Researcher: The target is the bacterial [ribosomal protein bS18]-alanine N-acetyltransferase: MMNYQLREATIADLDGIMNVEIQSFSLPWSREAFYNEFVKNHFARYFVIVDQEKIIGYCGVWLVVDEAHITNIAILPEYRGQKLGELLLSSIMDYSIQQGAKSMTLEVRVSNIIAQSLYKKLGFFEGGIRKNYYTDNQEDALVMWVNL

The starting minibinder is: MSEEFKRELKELKDIILEIMQAAQDLHQEVSNKEAKEYLAASARNLADAHHLIEVVLAVGEEETQRASLEDAMGELKEAAADGERAVEILEEEQ

Here is the predicted structure of the unmutated complex.
Amino acid sequence: MMNYQLREATIADLDGIMNVEIQSFSLPWSREAFYNEFVKNHFARYFVIVDQEKIIGYCGVWLVVDEAHITNIAILPEYRGQKLGELLLSSIMDYSIQQGAKSMTLEVRVSNIIAQSLYKKLGFFEGGIRKNYYTDNQEDALVMWVNL
Amino acid sequence: MSEEFKRELKELKDIILEIMQAAQDLHQEVSNKEAKEYLAASARNLADAHHLIEVVLAVGEEETQRASLEDAMGELKEAAADGERAVEILEEEQ
Repeated sequence: MMNYQLREATIADLDGIMNVEIQSFSLPWSREAFYNEFVKNHFARYFVIVDQEKIIGYCGVWLVVDEAHITNIAILPEYRGQKLGELLLSSIMDYSIQQGAKSMTLEVRVSNIIAQSLYKKLGFFEGGIRKNYYTDNQEDALVMWVNL
Repeated sequence: MSEEFKRELKELKDIILEIMQAAQDLHQEVSNKEAKEYLAASARNLADAHHLIEVVLAVGEEETQRASLEDAMGELKEAAADGERAVEILEEEQ
């Protein structure tokens, strides 16, 4: 096993999270949007995977009463294929259970069969469609749910 | 979309977070099960509305912006209705 550290993010991780974001998405969130997640949004919790001092992946979750809503999950391209996304999501599922969540939801591109298969492996099921959710190509999102 | 409208949507997101926090705080404090359910539903509708407003702000395509804004308005109306029912229940306990 590579010696990666998984931990809760703080505002000090913002630049590292932004680096993952801009390499992962065609329409990345702005730095301001992430800053607001850390300073204004008391529902938000962010987690990072770190290789020594380098942030190589992150996941965000909103804990709203007894529901967890995954905001994003991303791993740097050169670190993919090592099941790090699975590790990160599983860890956040455990964290969410500890915080009292009884369900978790996420959105995923309808074309992203690999990610959907991973989510189904972790117990997620299909719950609905958000039309034209992804703004780069107007792709629908599949909404998925899991009971925790 | 105009810069003024973008600013108003960003302000609305902040207001939504404040209302979500109030609903969650009340949910933890009240004991009435029915009121708790309405408060939880209200908070979840607000979270969905906030997310849909993010989509409106990110999208350049006008029809998708309008559709997402309509969906966000629907979520806000549902949240208000659920919050109102929770308040009515709590007022009846007094």

Modeller: All structures and effects discussed here come from computation, and none from experimental measurement.

Researcher: The first mutant is V55I, in the binder's second helix, where the valine only grazes target Y133. What happens?

Modeller: It is predicted to be neutral, so the starting design remains the template, meaning the best design so far, on which each mutant is built and against which it is judged. Isoleucine rests against Y133, and binder Q24 gains packing with target V65, but these additions appear too modest to matter.

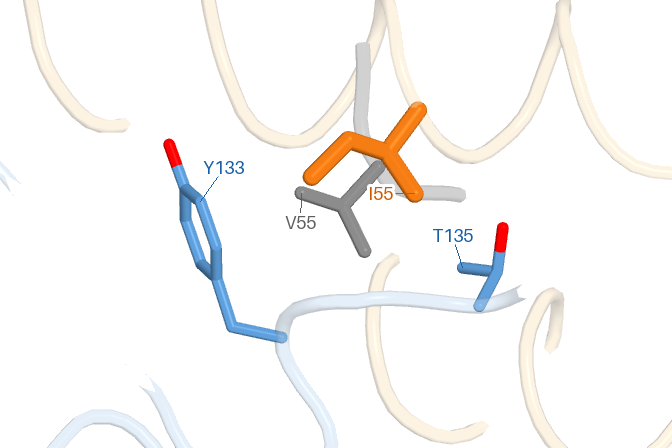
V55I beside target Y133 and T135, with the old side chain in gray, the new one in orange and target residues in blue. Dashes in these pictures mark polar contacts in a single prediction; the description keeps to bonds found in a majority of the models.

Researcher: What about Q21E in helix 1? The glutamine makes only slight contact with target H42 and F43.

Modeller: Computed binding hardly changes, and Q21 stays. The glutamate lies against both rings and hydrogen-bonds to H42. The cost of taking a charged group partly out of water may cancel that gain.

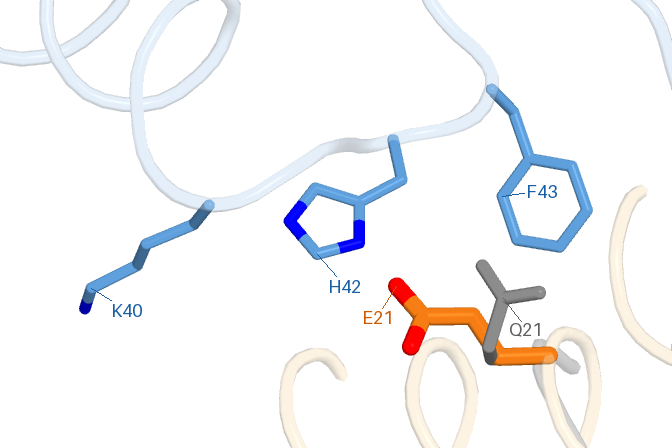
Q21E with target K40, H42 and F43.

Researcher: Binder Q24, a turn further along, contacts target F43 and hydrogen-bonds to the backbone of target V65. How does Q24W fare?

Modeller: It scores far below the template and is dropped. No reliable bound arrangement emerges, so I cannot describe new contacts. Plausibly the large, rigid indole does not fit where the slimmer glutamine approaches the target backbone.

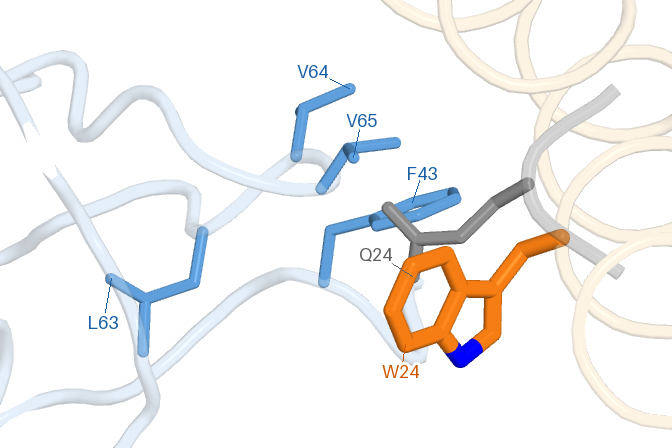
Q24W with target F43, L63, V64 and V65.

Researcher: Take M20L/A43I/D48S. M20 in helix 1 nestles against target F43, W62 and V64. In helix 2, A43 brushes target V64 and V65, while D48 brushes target H69 and R130.

Modeller: Computed binding goes down sharply, and none of the three is kept. Again the complex is too uncertain to interpret. Branched leucine might fit the hydrophobic patch less well than flexible methionine, or isoleucine might crowd the valines, but the blame cannot be assigned to one replacement.

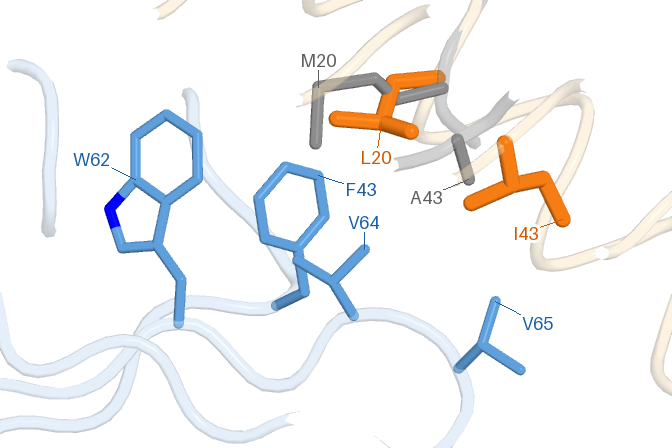
M20L and A43I with target F43, W62, V64 and V65.

Researcher: A58, at the end of binder helix 2, has no consistent contact with the target. What does A58R do?

Modeller: This mutant is predicted to bind more tightly and becomes the template. The arginine hydrogen-bonds to the backbone of target L27 and lies against target W29, while binder T64 gains contact with target T135. The long side chain probably helps by reaching a loop beyond alanine's range, offering both a hydrogen-bond donor and a surface suited to an aromatic ring.

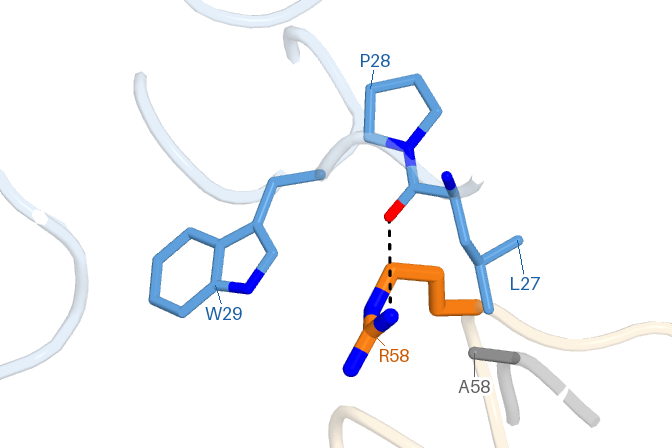
A58R with target L27, P28 and W29.

Researcher: And Q24K/L52F/T64V? Q24 now touches target F43 and V65 and retains its backbone hydrogen bond. L52 in helix 2 has no regular partner, and T64 in helix 3 contacts target T135 and hydrogen-bonds to target Q138.

Modeller: Together they are predicted to be harmless but bring no gain, so the template stands. K24 only skims F43, F52 skims target R130, and the new valine keeps the T135 contact. Both hydrogen bonds disappear, which suggests neither is essential, although the replacements could offset one another. That also points to bulk as the likelier problem with Q24W.

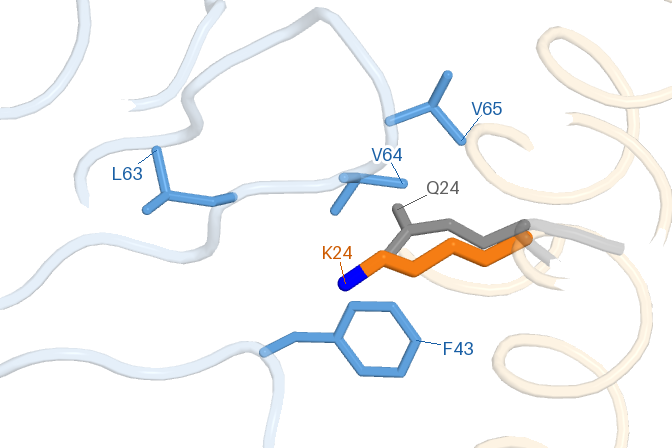
Q24K with target F43, L63, V64 and V65.

Researcher: V55A/G60K/E75F changes binder helix 2, the following loop and helix 3. None of the old residues holds a steady contact with the target in this template. How does it compare?

Modeller: Computed binding goes up, and all three enter the template. A55 and K60 have no lasting target contact, and F75 only just reaches target R130. Binder D48 also comes near target E107, a pairing of like charges. These contacts do not explain the gain, and no single replacement can be credited.

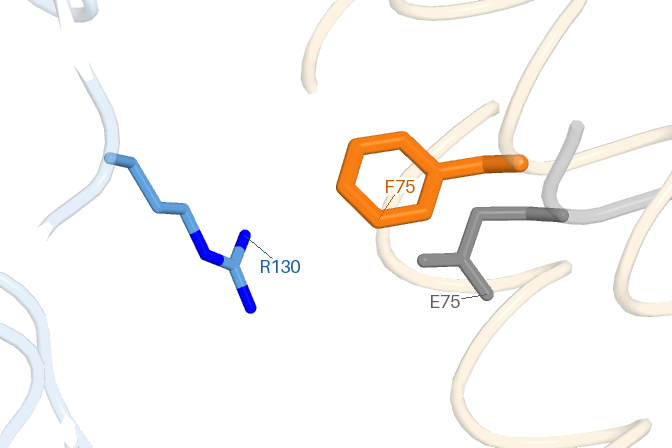
E75F with target R130.

Researcher: R44 in helix 2 leans on target E67 and H69 and forms a salt bridge with E67. What is the effect of R44P?

Modeller: It is predicted to be deleterious, so R44 stays. Proline still touches E67 but cannot make the salt bridge. Binder A43, A47 and H51 gain contacts with target V64, H69 and W29 respectively, while binder L17 loses target F43. The missing charge pair and proline's tendency to distort a helix may both contribute.

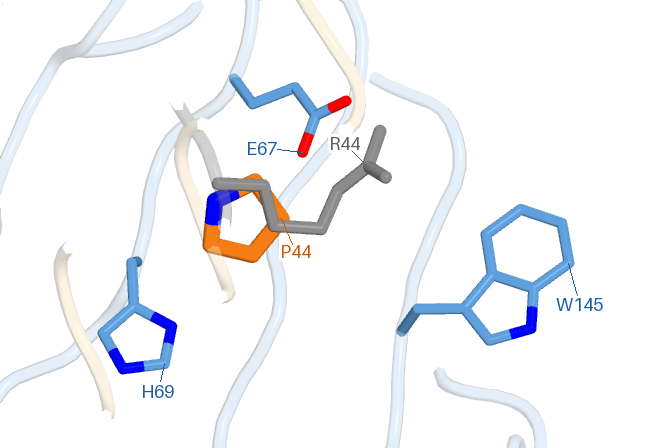
R44P with target E67, H69 and W145.

Researcher: In helix 1, L17 sits against target N41, F43 and W62. How does L17Y turn out?

Modeller: The mutant is predicted to bind far more weakly, and leucine is retained. Tyrosine keeps N41 and F43 and hydrogen-bonds to the backbone of target K40 and H42. However, the W62 contact goes, as does a salt bridge from binder K10 to target E32. I infer that the longer, polar-tipped side chain disturbs how the helix sits, at a cost its hydrogen bonds cannot repay.

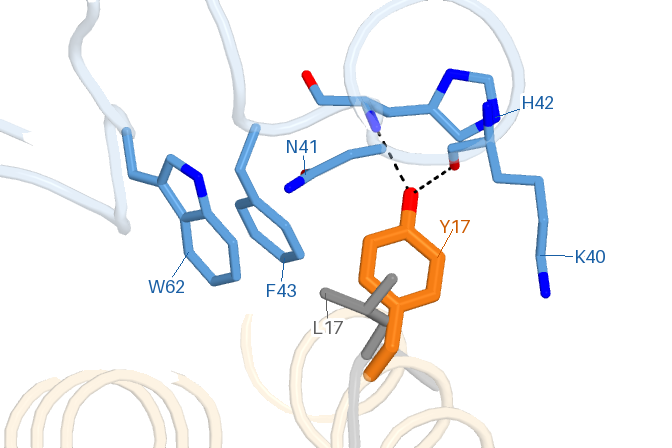
L17Y with target K40, N41, H42, F43 and W62.

Researcher: E61, in the binder loop before helix 3, makes glancing contact with target Q138. What about E61M?

Modeller: That replacement is predicted to be harmful and is left out. Methionine finds no stable partner, and binder L17 loses its contact with target F43. An indirect effect through the loop is possible, but the local contacts offer no clear explanation.

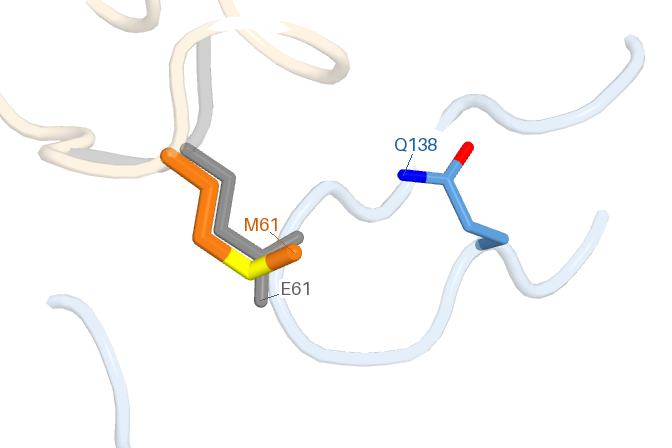
E61M with target Q138.

Researcher: Binder A40 in helix 2 touches target V65. What follows from A40K?

Modeller: It scores above the template and takes its place. The binder's new lysine keeps V65, lies along target E67 and forms a salt bridge with target D66. Lysine probably suits this loop because its hydrocarbon stem can cover the valine while its positive tip meets the neighbouring acid.

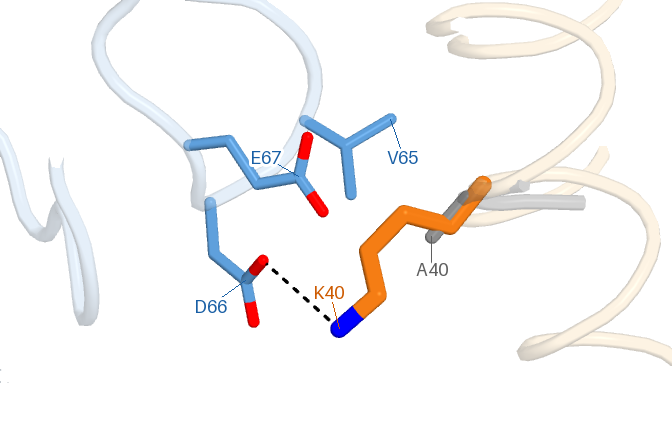
A40K with target V65, D66 and E67.

Researcher: H27 in helix 1 also rests on target V65. What does H27K give?

Modeller: Computed binding goes down a long way, so H27 remains. Lysine still touches V65, but binder Q24 loses its packing there and binder L52 loses a contact with target Y133, although binder R58 gains packing with target L27. The compact ring may seat the binder in a way that a flexible, charged chain cannot.

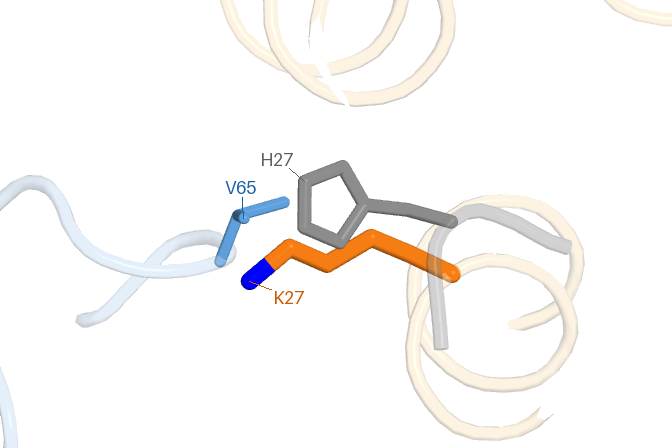
H27K with target V65.

Researcher: In this template, T64 in helix 3 contacts only target T135. How does T64I do?

Modeller: It scores level with the template and is not adopted. Isoleucine touches both T135 and target Q138. Along with the earlier mutant containing valine here, this suggests that the position accepts similarly branched side chains without needing a hydroxyl.

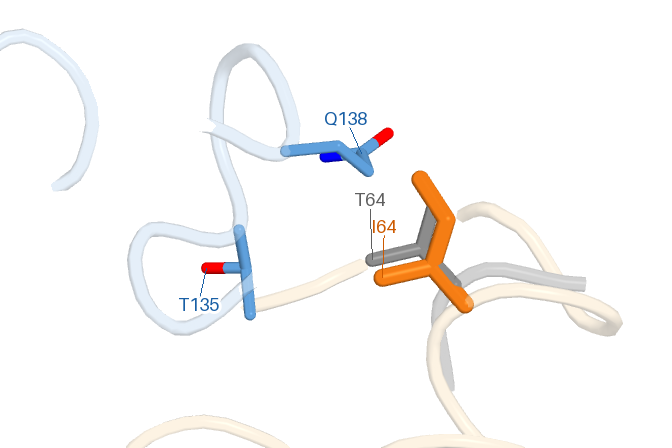
T64I with target T135 and Q138.

Researcher: A47 in helix 2 lies against target W62. What is predicted for A47L?

Modeller: Computed binding is essentially unchanged, and alanine stays. Leucine keeps W62 and adds target H69, while binder L52 loses target Y133. There seems to be room for it, but one contact may simply be traded for another.

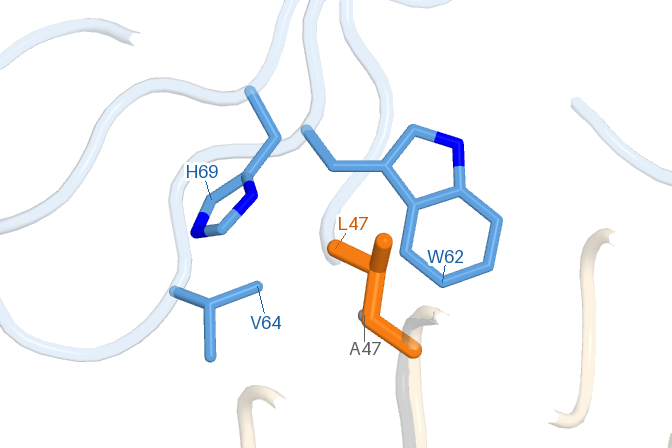
A47L with target W62, V64 and H69.

Researcher: H50, a turn along the same helix, also meets target W62. And H50F?

Modeller: It is predicted to be neutral, leaving the template as it is. Phenylalanine contacts W62 as histidine does, so either flat ring appears adequate.

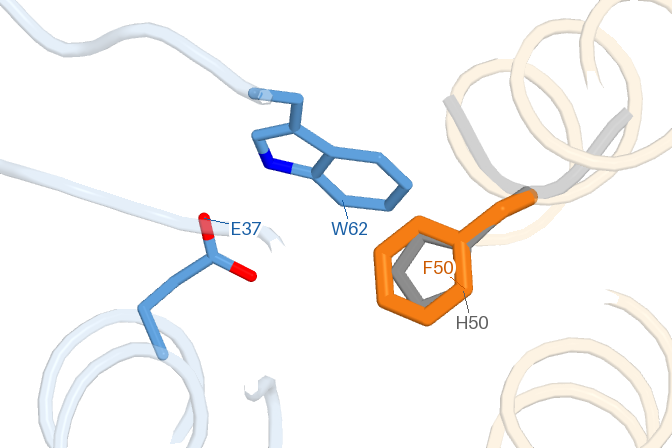
H50F with target E37 and W62.

Researcher: Binder D14 in helix 1 touches the target's K40 and forms a salt bridge with it. What happens with D14E?

Modeller: The replacement is predicted to be harmless, with no advantage, so D14 is kept. Glutamate preserves both interactions, presumably because the target's flexible lysine can accommodate an acid of either length.

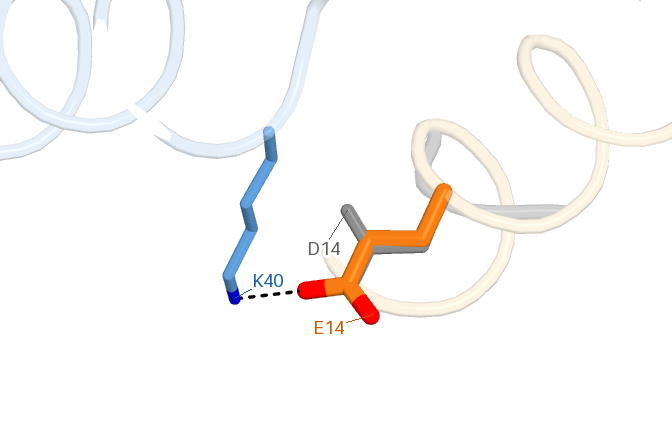
D14E with target K40.

Researcher: D48 in helix 2 now forms a salt bridge with target R130 but lies close to the negative charge of target E107. How does D48L compare?

Modeller: It scores about the same and is not carried forward. Leucine rests against R130 without any charge pairing. Removing an attraction and a repulsion together may leave the balance unchanged.

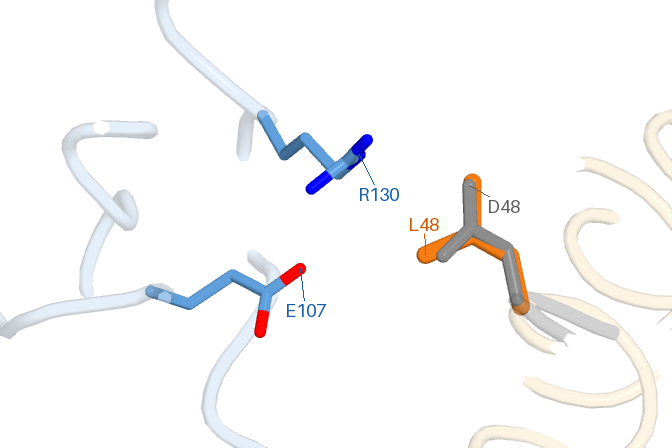
D48L with target E107 and R130.

Researcher: Back at binder A47, with its contact to target W62, what does A47F do?

Modeller: Computed binding holds steady, and the template keeps alanine. Phenylalanine spreads across target W62, H69 and T71, but binder L52 again loses target Y133. As with leucine, extra local packing seems to be offset elsewhere.

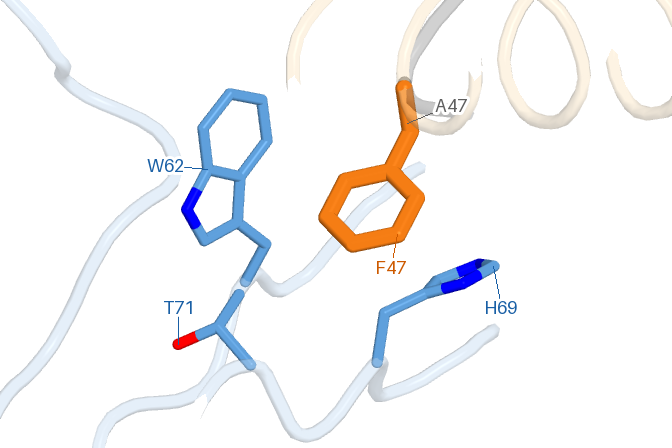
A47F with target W62, H69 and T71.

Researcher: Which design ranks highest overall?

Modeller: The one carrying A40K/V55A/A58R/G60K/E75F. It scores far above the start, and its interface is predicted with confidence. Its sequence is: MSEEFKRELKELKDIILEIMQAAQDLHQEVSNKEAKEYLKASARNLADAHHLIEAVLRVKEEETQRASLEDAMGFLKEAAADGERAVEILEEEQ

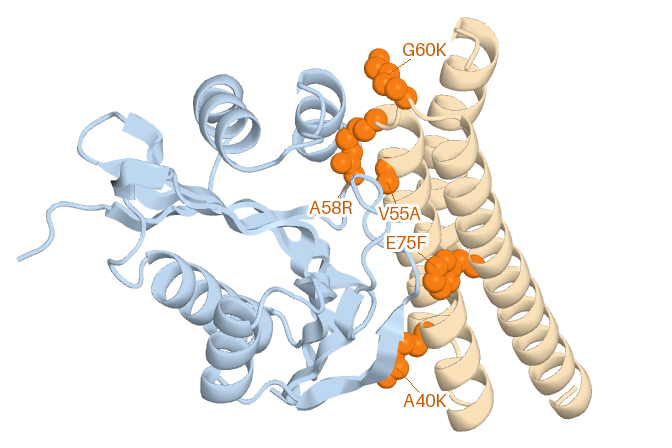
The whole final complex, with the target in pale blue, the binder in pale orange and side chains that differ from the start as orange spheres.

Researcher: What does this target want from a binder?

Modeller: The predictions favor a closely fitted, largely nonpolar centre over target F43, W62, V64 and V65. On the binder, that means leucine at 17, histidine at 27, a slim side chain such as glutamine at 24, and probably methionine at 20, though that position changes only alongside others. Binder positions 47 and 50 also cover W62 and are more forgiving: alanine, leucine or phenylalanine serves at 47, and histidine or phenylalanine at 50.

Around this centre, they favor long, positive side chains that reach target loops, with binder K40 and R44 pairing with target D66 and E67, and binder R58 meeting target L27 and W29. Either acid at binder position 14 complements the target's K40.

They argue against large aromatics at binder positions 17 and 24, lysine at 27, proline at 44 and methionine at 61. Additional contacts alone often leave computed binding unchanged. The gains that can be traced to a single replacement come from extending an alanine into a side chain that finds a complementary partner while leaving the central packing intact.